# Replacements in a minibinder against a GIY-YIG domain protein

The binder covers a mostly helical surface of its target, a GIY-YIG domain-containing protein from Lactobacillaceae. There, a phenylalanine on a strand and a leucine on a helix offer nonpolar contact amid lysines, arginines and histidines.

Target sequence: MSDHYFFYVLLCADHTLYGGFTNDVAHRFHQHEIGKGAKYTRVKSRHPLKLIYSQAFDTKSAALKAEHAFKHQPRSQKIVFLAQHGVVVE

Starting binder, 67 residues: MSEENRELAARLERIYEEGYALSSEIERAANRSSSPEERERLKRLYNRMADILFAFDRAMDEWIAEQ

Predicted structure:
Amino acid sequence: MSDHYFFYVLLCADHTLYGGFTNDVAHRFHQHEIGKGAKYTRVKSRHPLKLIYSQAFDTKSAALKAEHAFKHQPRSQKIVFLAQHGVVVE
Amino acid sequence: MSEENRELAARLERIYEEGYALSSEIERAANRSSSPEERERLKRLYNRMADILFAFDRAMDEWIAEQ
């Protein structure tokens, strides 16, 4: 079986967006939910978290590129990207 | 988080970004290579670099989250 690597996006309750990468989205999202994810997503006012997007890649480098591109653009461009992939964020 | 650990976290993040920039350089060098053998060696280096960056980010994230 080929391994898969993922870029994913969480929507925080304060309407901010968190991009990440992992080899197991369900496990990583659970880590975020229980406060063992990232410092950004441990802030209680950002909960609940919602997993709104994931994209599978065959390589770690492709997942890293996707996450890097996402986090290094302004929010308006993040919204455009998500809309282009069928995810509407208000 | 202590002031010292905040500075360490910021430095780790900067090192990650420099590592990512270097991985991009390696990829471009592989893409420019006319030698199949050189291209293969550079692609291997690029792939190993991606493994390192993936692991670095996970470890850095975990440590920062514990602070």

All structures and binding effects here are computed, and none comes from experiment. Each variant is made from, and compared with, the baseline, meaning the best design so far. Residues belong to the binder unless marked as the target's.

## E17→M, F54→I, D61→Y

Q: What do E17→M, F54→I and D61→Y do to the starting design?

A: Predicted affinity is much lower. In the baseline, E17 and D61 form salt bridges with target K71 and R28 respectively, while F54 rests against target Y5, F21, T22, K60 and L64. Losing both charges and the ring may be responsible, but the variant cannot be placed reliably, so its contacts are unknown.

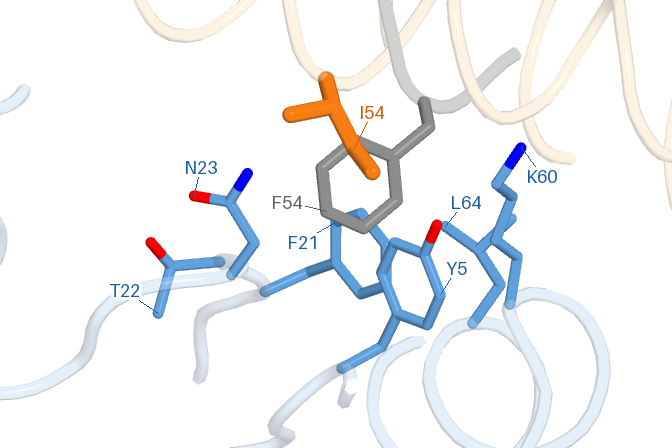
F54→I, with the old side chain in gray, the new in orange, and target residues including Y5, F21 and L64 in blue. These views use one predicted model apiece and draw its polar contacts as dashes; the text goes by what most predictions agree on, which may be fewer bonds.

## Y20→H, E27→Q, A65→W

Q: How does the binder fare with Y20→H, E27→Q and A65→W?

A: Predicted binding is greatly reduced, with no dependable pose. On the first helix, Y20 lies against target K65 and H68, and E27 pairs with that lysine, an attraction neutral glutamine would weaken. Tryptophan adds bulk where A65 makes a backbone hydrogen bond to target R42.

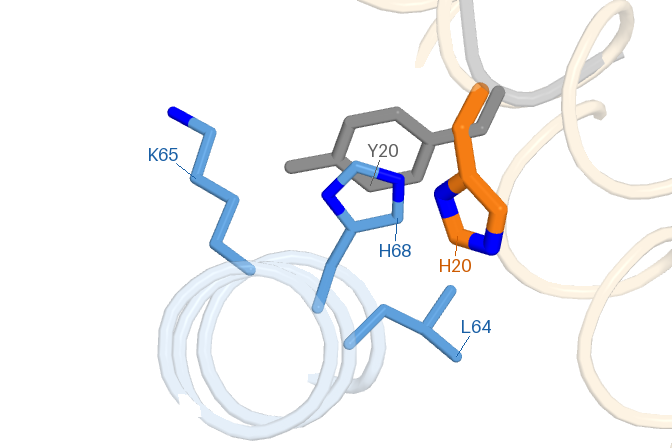
Y20→H, overlaid on the earlier pose, beside target L64, K65 and H68.

## E27→D, A50→R, A65→G

Q: What follows from E27→D, A50→R and A65→G?

A: They are predicted to weaken binding sharply, leaving the placement uncertain. A50 sits against target K60 and S61, where a long, positive arginine could be crowded and repelled. Aspartate also shortens the reach toward target K65, and glycine tends to loosen helices.

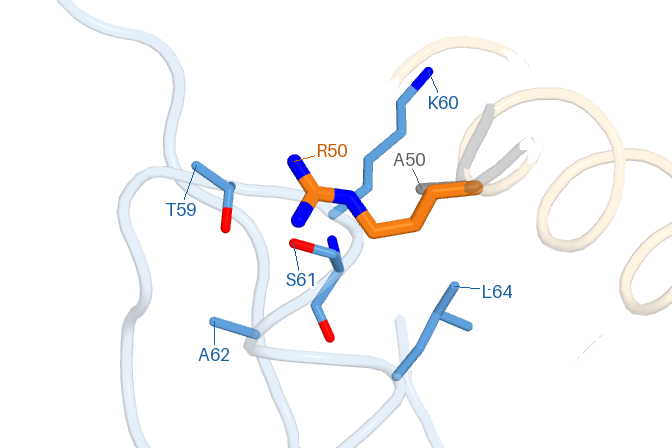
A50→R, overlaid on the earlier pose, near target K60, S61 and L64.

## F54→L, D61→E

Q: What is the effect of F54→L with D61→E?

A: Predicted affinity is lower, and the new contacts are unresolved. Leucine stays nonpolar and glutamate stays acidic, which suggests that shape or length matters near target F21, target R28 or both.

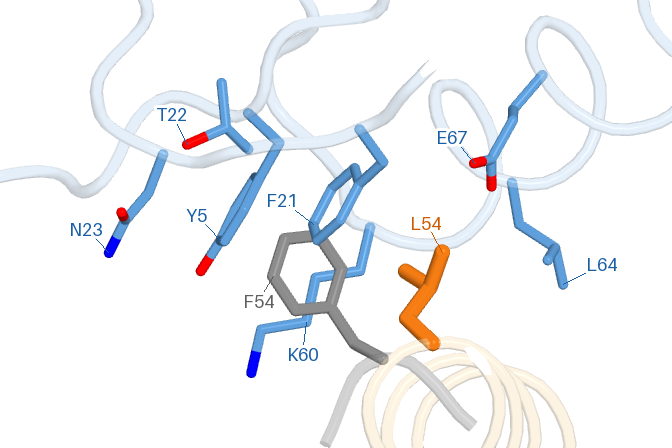
F54→L among target Y5, F21, T22, K60 and L64.

## Y20→K, A50→I

Q: How do Y20→K and A50→I compare with the baseline?

A: Predicted binding is much reduced, and no clear pose emerges. Lysine puts a positive charge where the Y20 ring meets target K65, and branched isoleucine may not fit alanine's space beside target K60 and S61.

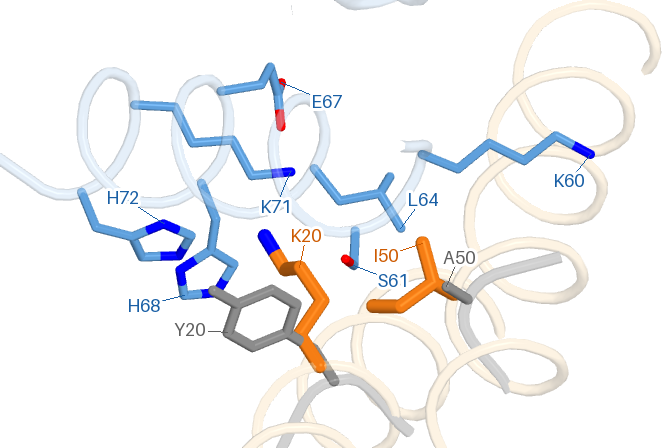
Y20→K and A50→I, overlaid on the earlier pose, with target K60, S61, L64 and H68.

## N31→R, D57→Q

Q: What happens with N31→R and D57→Q?

A: Predicted affinity is much higher, and this variant becomes the baseline. D57 only leans on target F21, whereas Q57 hydrogen-bonds to that residue's backbone and to target T22, and lies against target R28. Glutamine is longer and can donate as well as accept hydrogen bonds, which plausibly suits the strand. Position 31 has no lasting contact before or after, though its contribution cannot be excluded.

The binder also shifts. E13 pairs with target R42, Y20 leaves target K65 for target F21 and E67, and E17 loses its links to target H68 and K71.

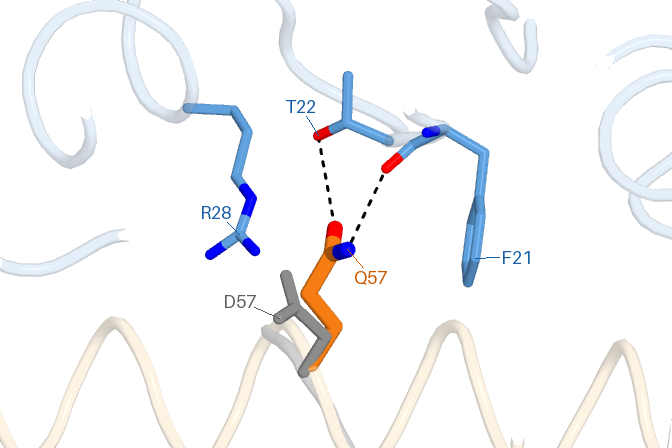
D57→Q with target F21, T22 and R28, the old binder overlaid on the new pose.

## F54→L, Q57→E

Q: Where do F54→L and Q57→E lead?

A: Predicted binding is strongly reduced, without a trustworthy pose. Glutamate matches glutamine's length but lacks its hydrogen-bond donor, which the backbone of target F21 may need. Leucine simultaneously removes the ring lying against that strand.

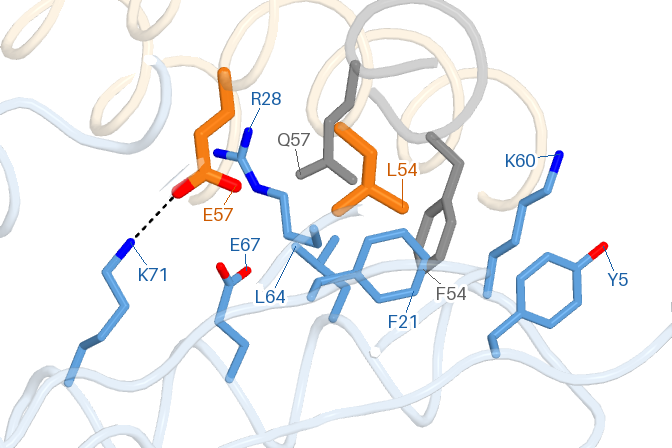
F54→L and Q57→E near target Y5, F21, R28 and K60.

## E13→D, I64→F

Q: What comes of E13→D and I64→F?

A: Predicted binding is improved, and both replacements carry forward. D13 keeps the salt bridge to target R42. F64 touches target K36 as isoleucine does and adds a backbone hydrogen bond to it, although Q57 loses its bond to target T22. The helix end may sit better, but neither replacement is tested alone.

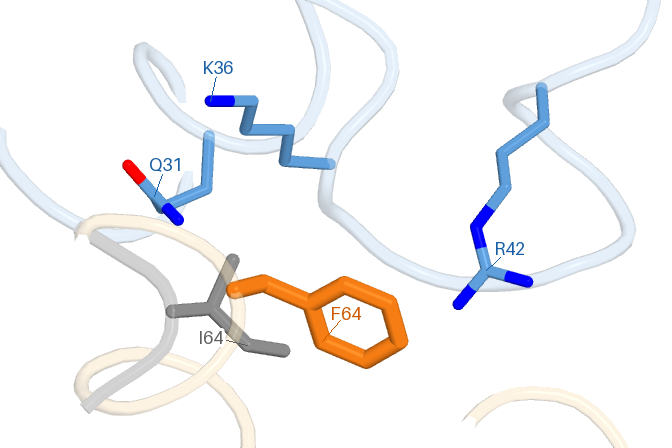
I64→F beside target Q31, K36 and R42.

## Y46→G, F54→L, Q57→R

Q: How does the design respond to Y46→G, F54→L and Q57→R?

A: Its predicted affinity is far lower, and its position is unsettled. In the baseline, Y46 spreads across target S61, L64, K65 and H68, a surface glycine cannot cover. The F54 ring also goes, and arginine may be repelled by target R28.

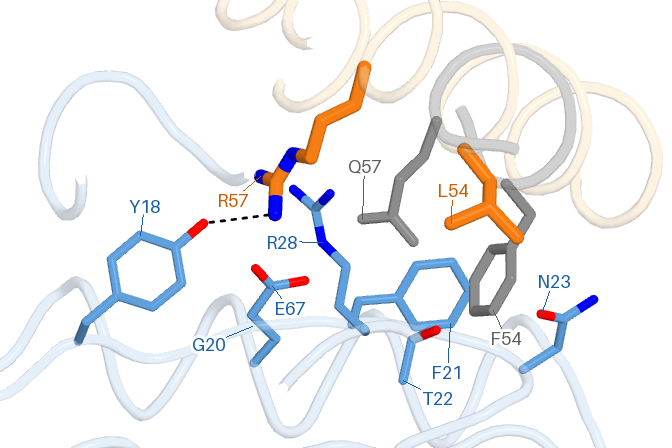
F54→L and Q57→R near target F21, T22, N23 and R28.

## Y20→K, Q57→R

Q: What do Y20→K and Q57→R do together?

A: The pair is predicted to weaken binding greatly. K20 still touches target F21 and forms a salt bridge with target E67, but gives up tyrosine's packing against target L64 and H68 and sits near positive target K71. R57 loses the backbone bond to target F21 and presses against positive target R28. Repulsion and lost contacts seem to outweigh the added salt bridges, including those from E17 and E27 to target K71 and K65.

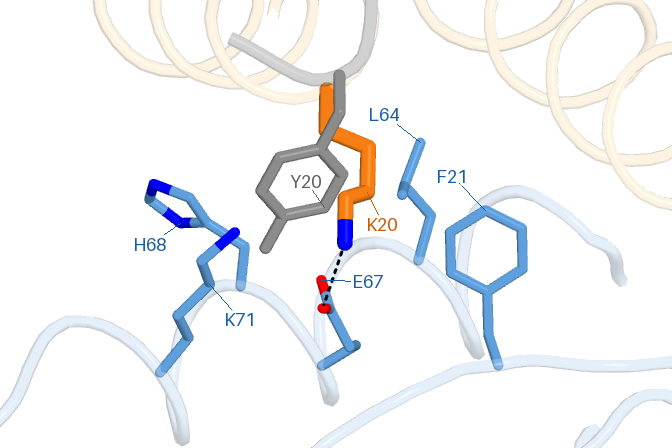
Y20→K among target F21, L64, E67, H68 and K71.

## S24→R, A50→L, F54→I

Q: What results from S24→R, A50→L and F54→I?

A: Predicted affinity is much lower, with no reliable arrangement to inspect. S24 only grazes target H68 and H72, so its contacts explain little. Leucine may crowd target K60, S61 and L64, and isoleucine lacks the flat face that F54 offers the target.

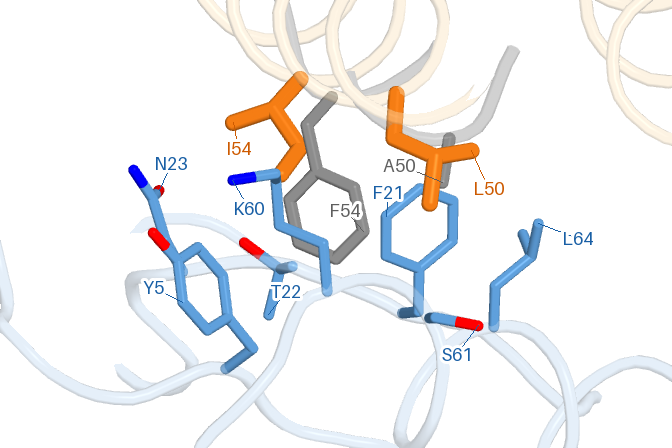
F54→I and A50→L with target Y5, F21, K60, S61 and L64.

## A50→Q, D51→W

Q: How do A50→Q and D51→W affect binding?

A: Predicted binding is sharply reduced, and the pose is doubtful. Tryptophan cannot keep the salt bridge from D51 to target K60, and both replacements add bulk beside that lysine, where room may be scarce.

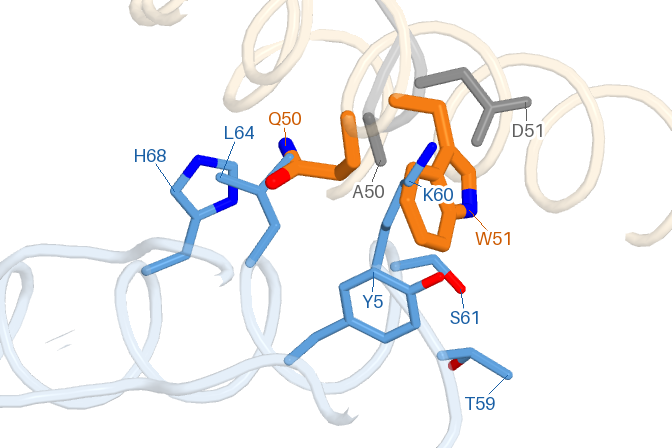
A50→Q and D51→W, overlaid on the earlier pose, near target K60, S61 and L64.

## Y46→A, F64→G

Q: What changes with Y46→A and F64→G?

A: Predicted affinity is far lower. A46 retains none of tyrosine's steady contact with the target helix, and G64 trades its hold on target K36 for a backbone bond to target R42. The binder shifts, separating D13 from target R42 and Y20 from target F21 and E67. One or both rings probably help set its position.

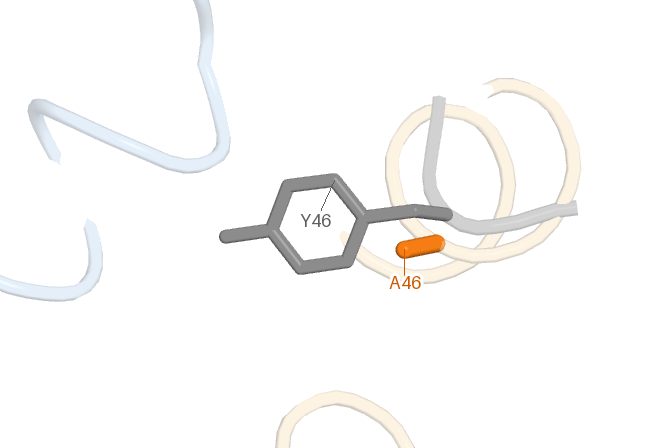
Y46→A, the old binder overlaid on the new pose, with no target residue close enough to draw.

## D13→P, D51→Q, F54→N

Q: What about D13→P, D51→Q and F54→N?

A: These are predicted to weaken binding severely, and the new contacts cannot be assigned. The acids paired with target R42 and K60 are gone, and a small polar group replaces the ring against target Y5 and F21. Proline may also distort the first helix.

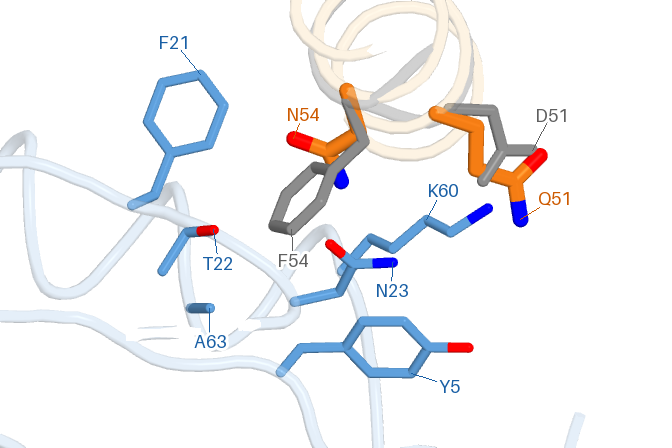
F54→N and D51→Q, overlaid on the earlier pose, near target Y5, F21 and K60.

## Y46→L, D51→N, F64→I

Q: How does a variant with Y46→L, D51→N and F64→I do?

A: Predicted binding is greatly reduced, with no convincing placement. Asparagine resembles aspartate but has no charge to offer target K60. The smaller nonpolar side chains may also cover less of target H68 and K36 than the rings do.

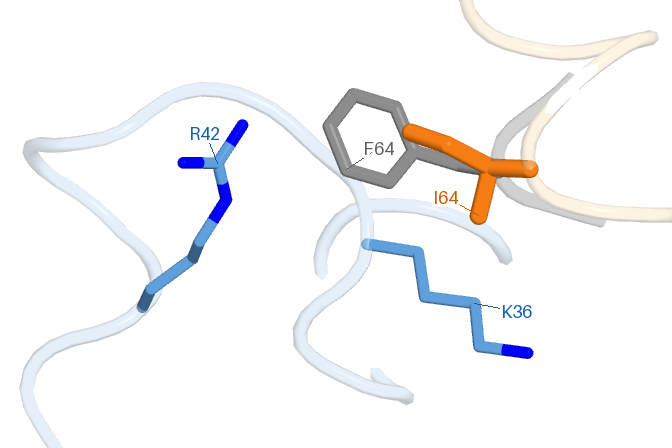
F64→I, overlaid on the earlier pose, beside target K36 and R42.

## D51→W, D61→S

Q: What is the outcome of D51→W with D61→S?

A: Predicted affinity is much lower, and the pose is unclear. D51 pairs with target K60, while D61 pairs with target R28 and touches target H27 and Q31. Removing both acids probably costs attraction to this positive surface.

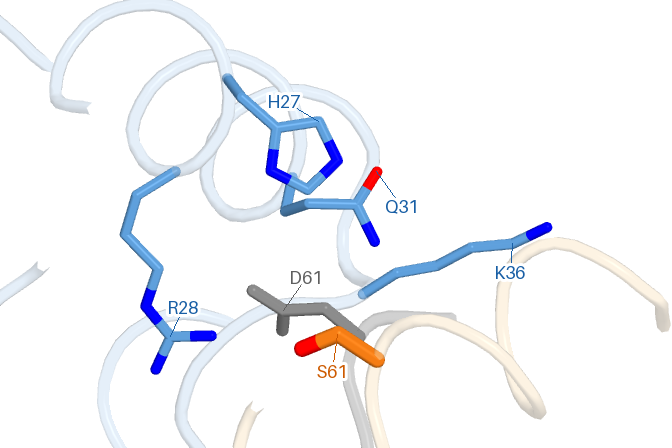
D61→S, overlaid on the earlier pose, near target H27, R28, Q31 and K36.

## Y16→F, Y46→F, E62→R

Q: What do Y16→F, Y46→F and E62→R bring?

A: They are predicted to strengthen binding, and all three join the baseline. F16 stays against target F21. F46 loses tyrosine's hydrogen bonds but still covers target S61, L64, K65 and H68, suggesting that the ring matters more than the hydroxyl. Position 62 has no persistent contact in either form. Elsewhere, E27 and Q57 gain hydrogen bonds to target H68 and R28 respectively, and F54 leaves target N23. No single replacement can be credited.

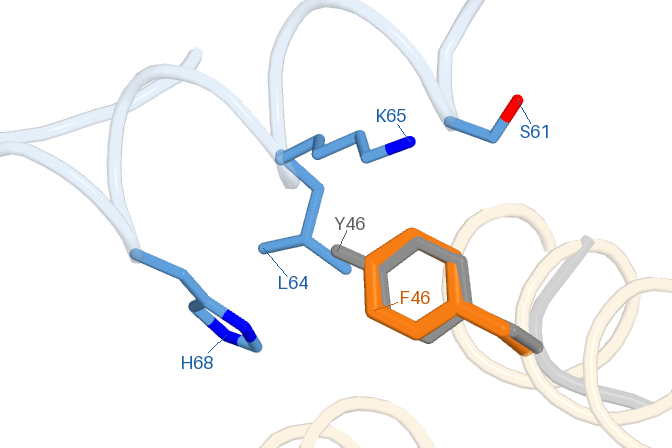
Y46→F against target S61, L64, K65 and H68.

## F46→L, F64→Q

Q: How do F46→L and F64→Q play out?

A: Predicted binding is much reduced. L46 reaches only target K65, and Q64 keeps its contacts with target K36 but not target R42. The hydrogen bonds from E27 to target H68 and from Q57 to target R28 disappear, and A50 parts from target L64. Lost aromatic surface is a likely cause.

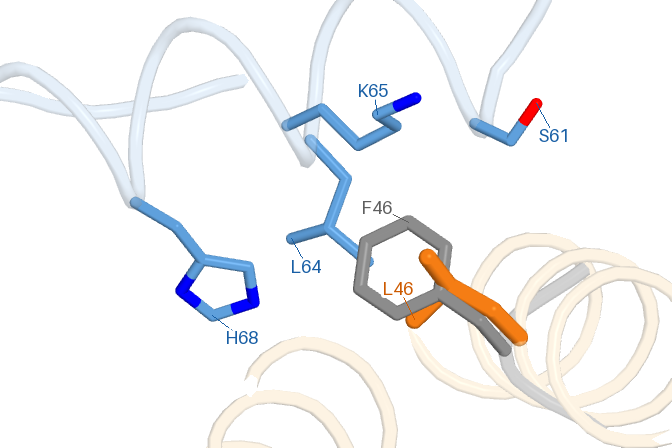
F46→L beside target S61, L64, K65 and H68.

## The final design

The best design carries E13→D, Y16→F, N31→R, Y46→F, D57→Q, E62→R and I64→F, and its predicted affinity is much higher than the starting binder's.

Final sequence: MSEENRELAARLDRIFEEGYALSSEIERAARRSSSPEERERLKRLFNRMADILFAFQRAMDRWFAEQ

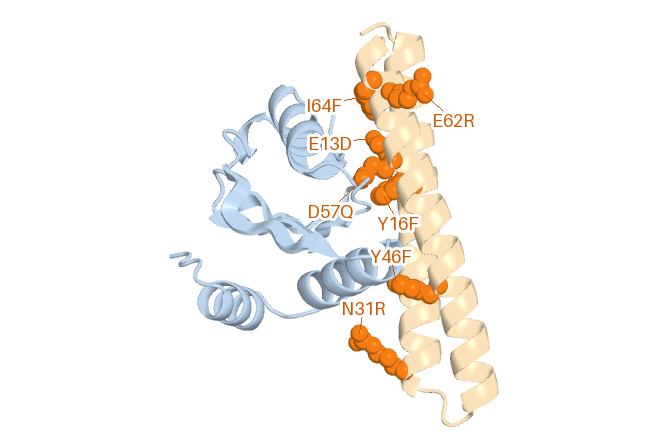
The final complex, with the target in pale blue, the binder in pale orange, and side chains that differ from the start as orange spheres.

## What this target wants from a binder

Because replacements always come in groups, preferences at single positions are inferences. The predictions favor aromatic rings across the interface: F54 against target Y5 and F21, F16 against target F21, Y20 spanning target F21, L64, E67 and H68, F46 along the target helix from S61 to H68, and F64 beside target K36 and R42.

They also favor acids at 13, 51 and 61, facing target R42, K60 and R28 respectively. Glutamine suits position 57, where it bonds to the backbone of target F21, and a small alanine suits position 50.

They argue against enlarging position 50, neutralizing those acids, placing positive charge at 20 or 57, and exchanging the rings at 46, 54 or 64 for non-aromatic side chains, even nonpolar ones.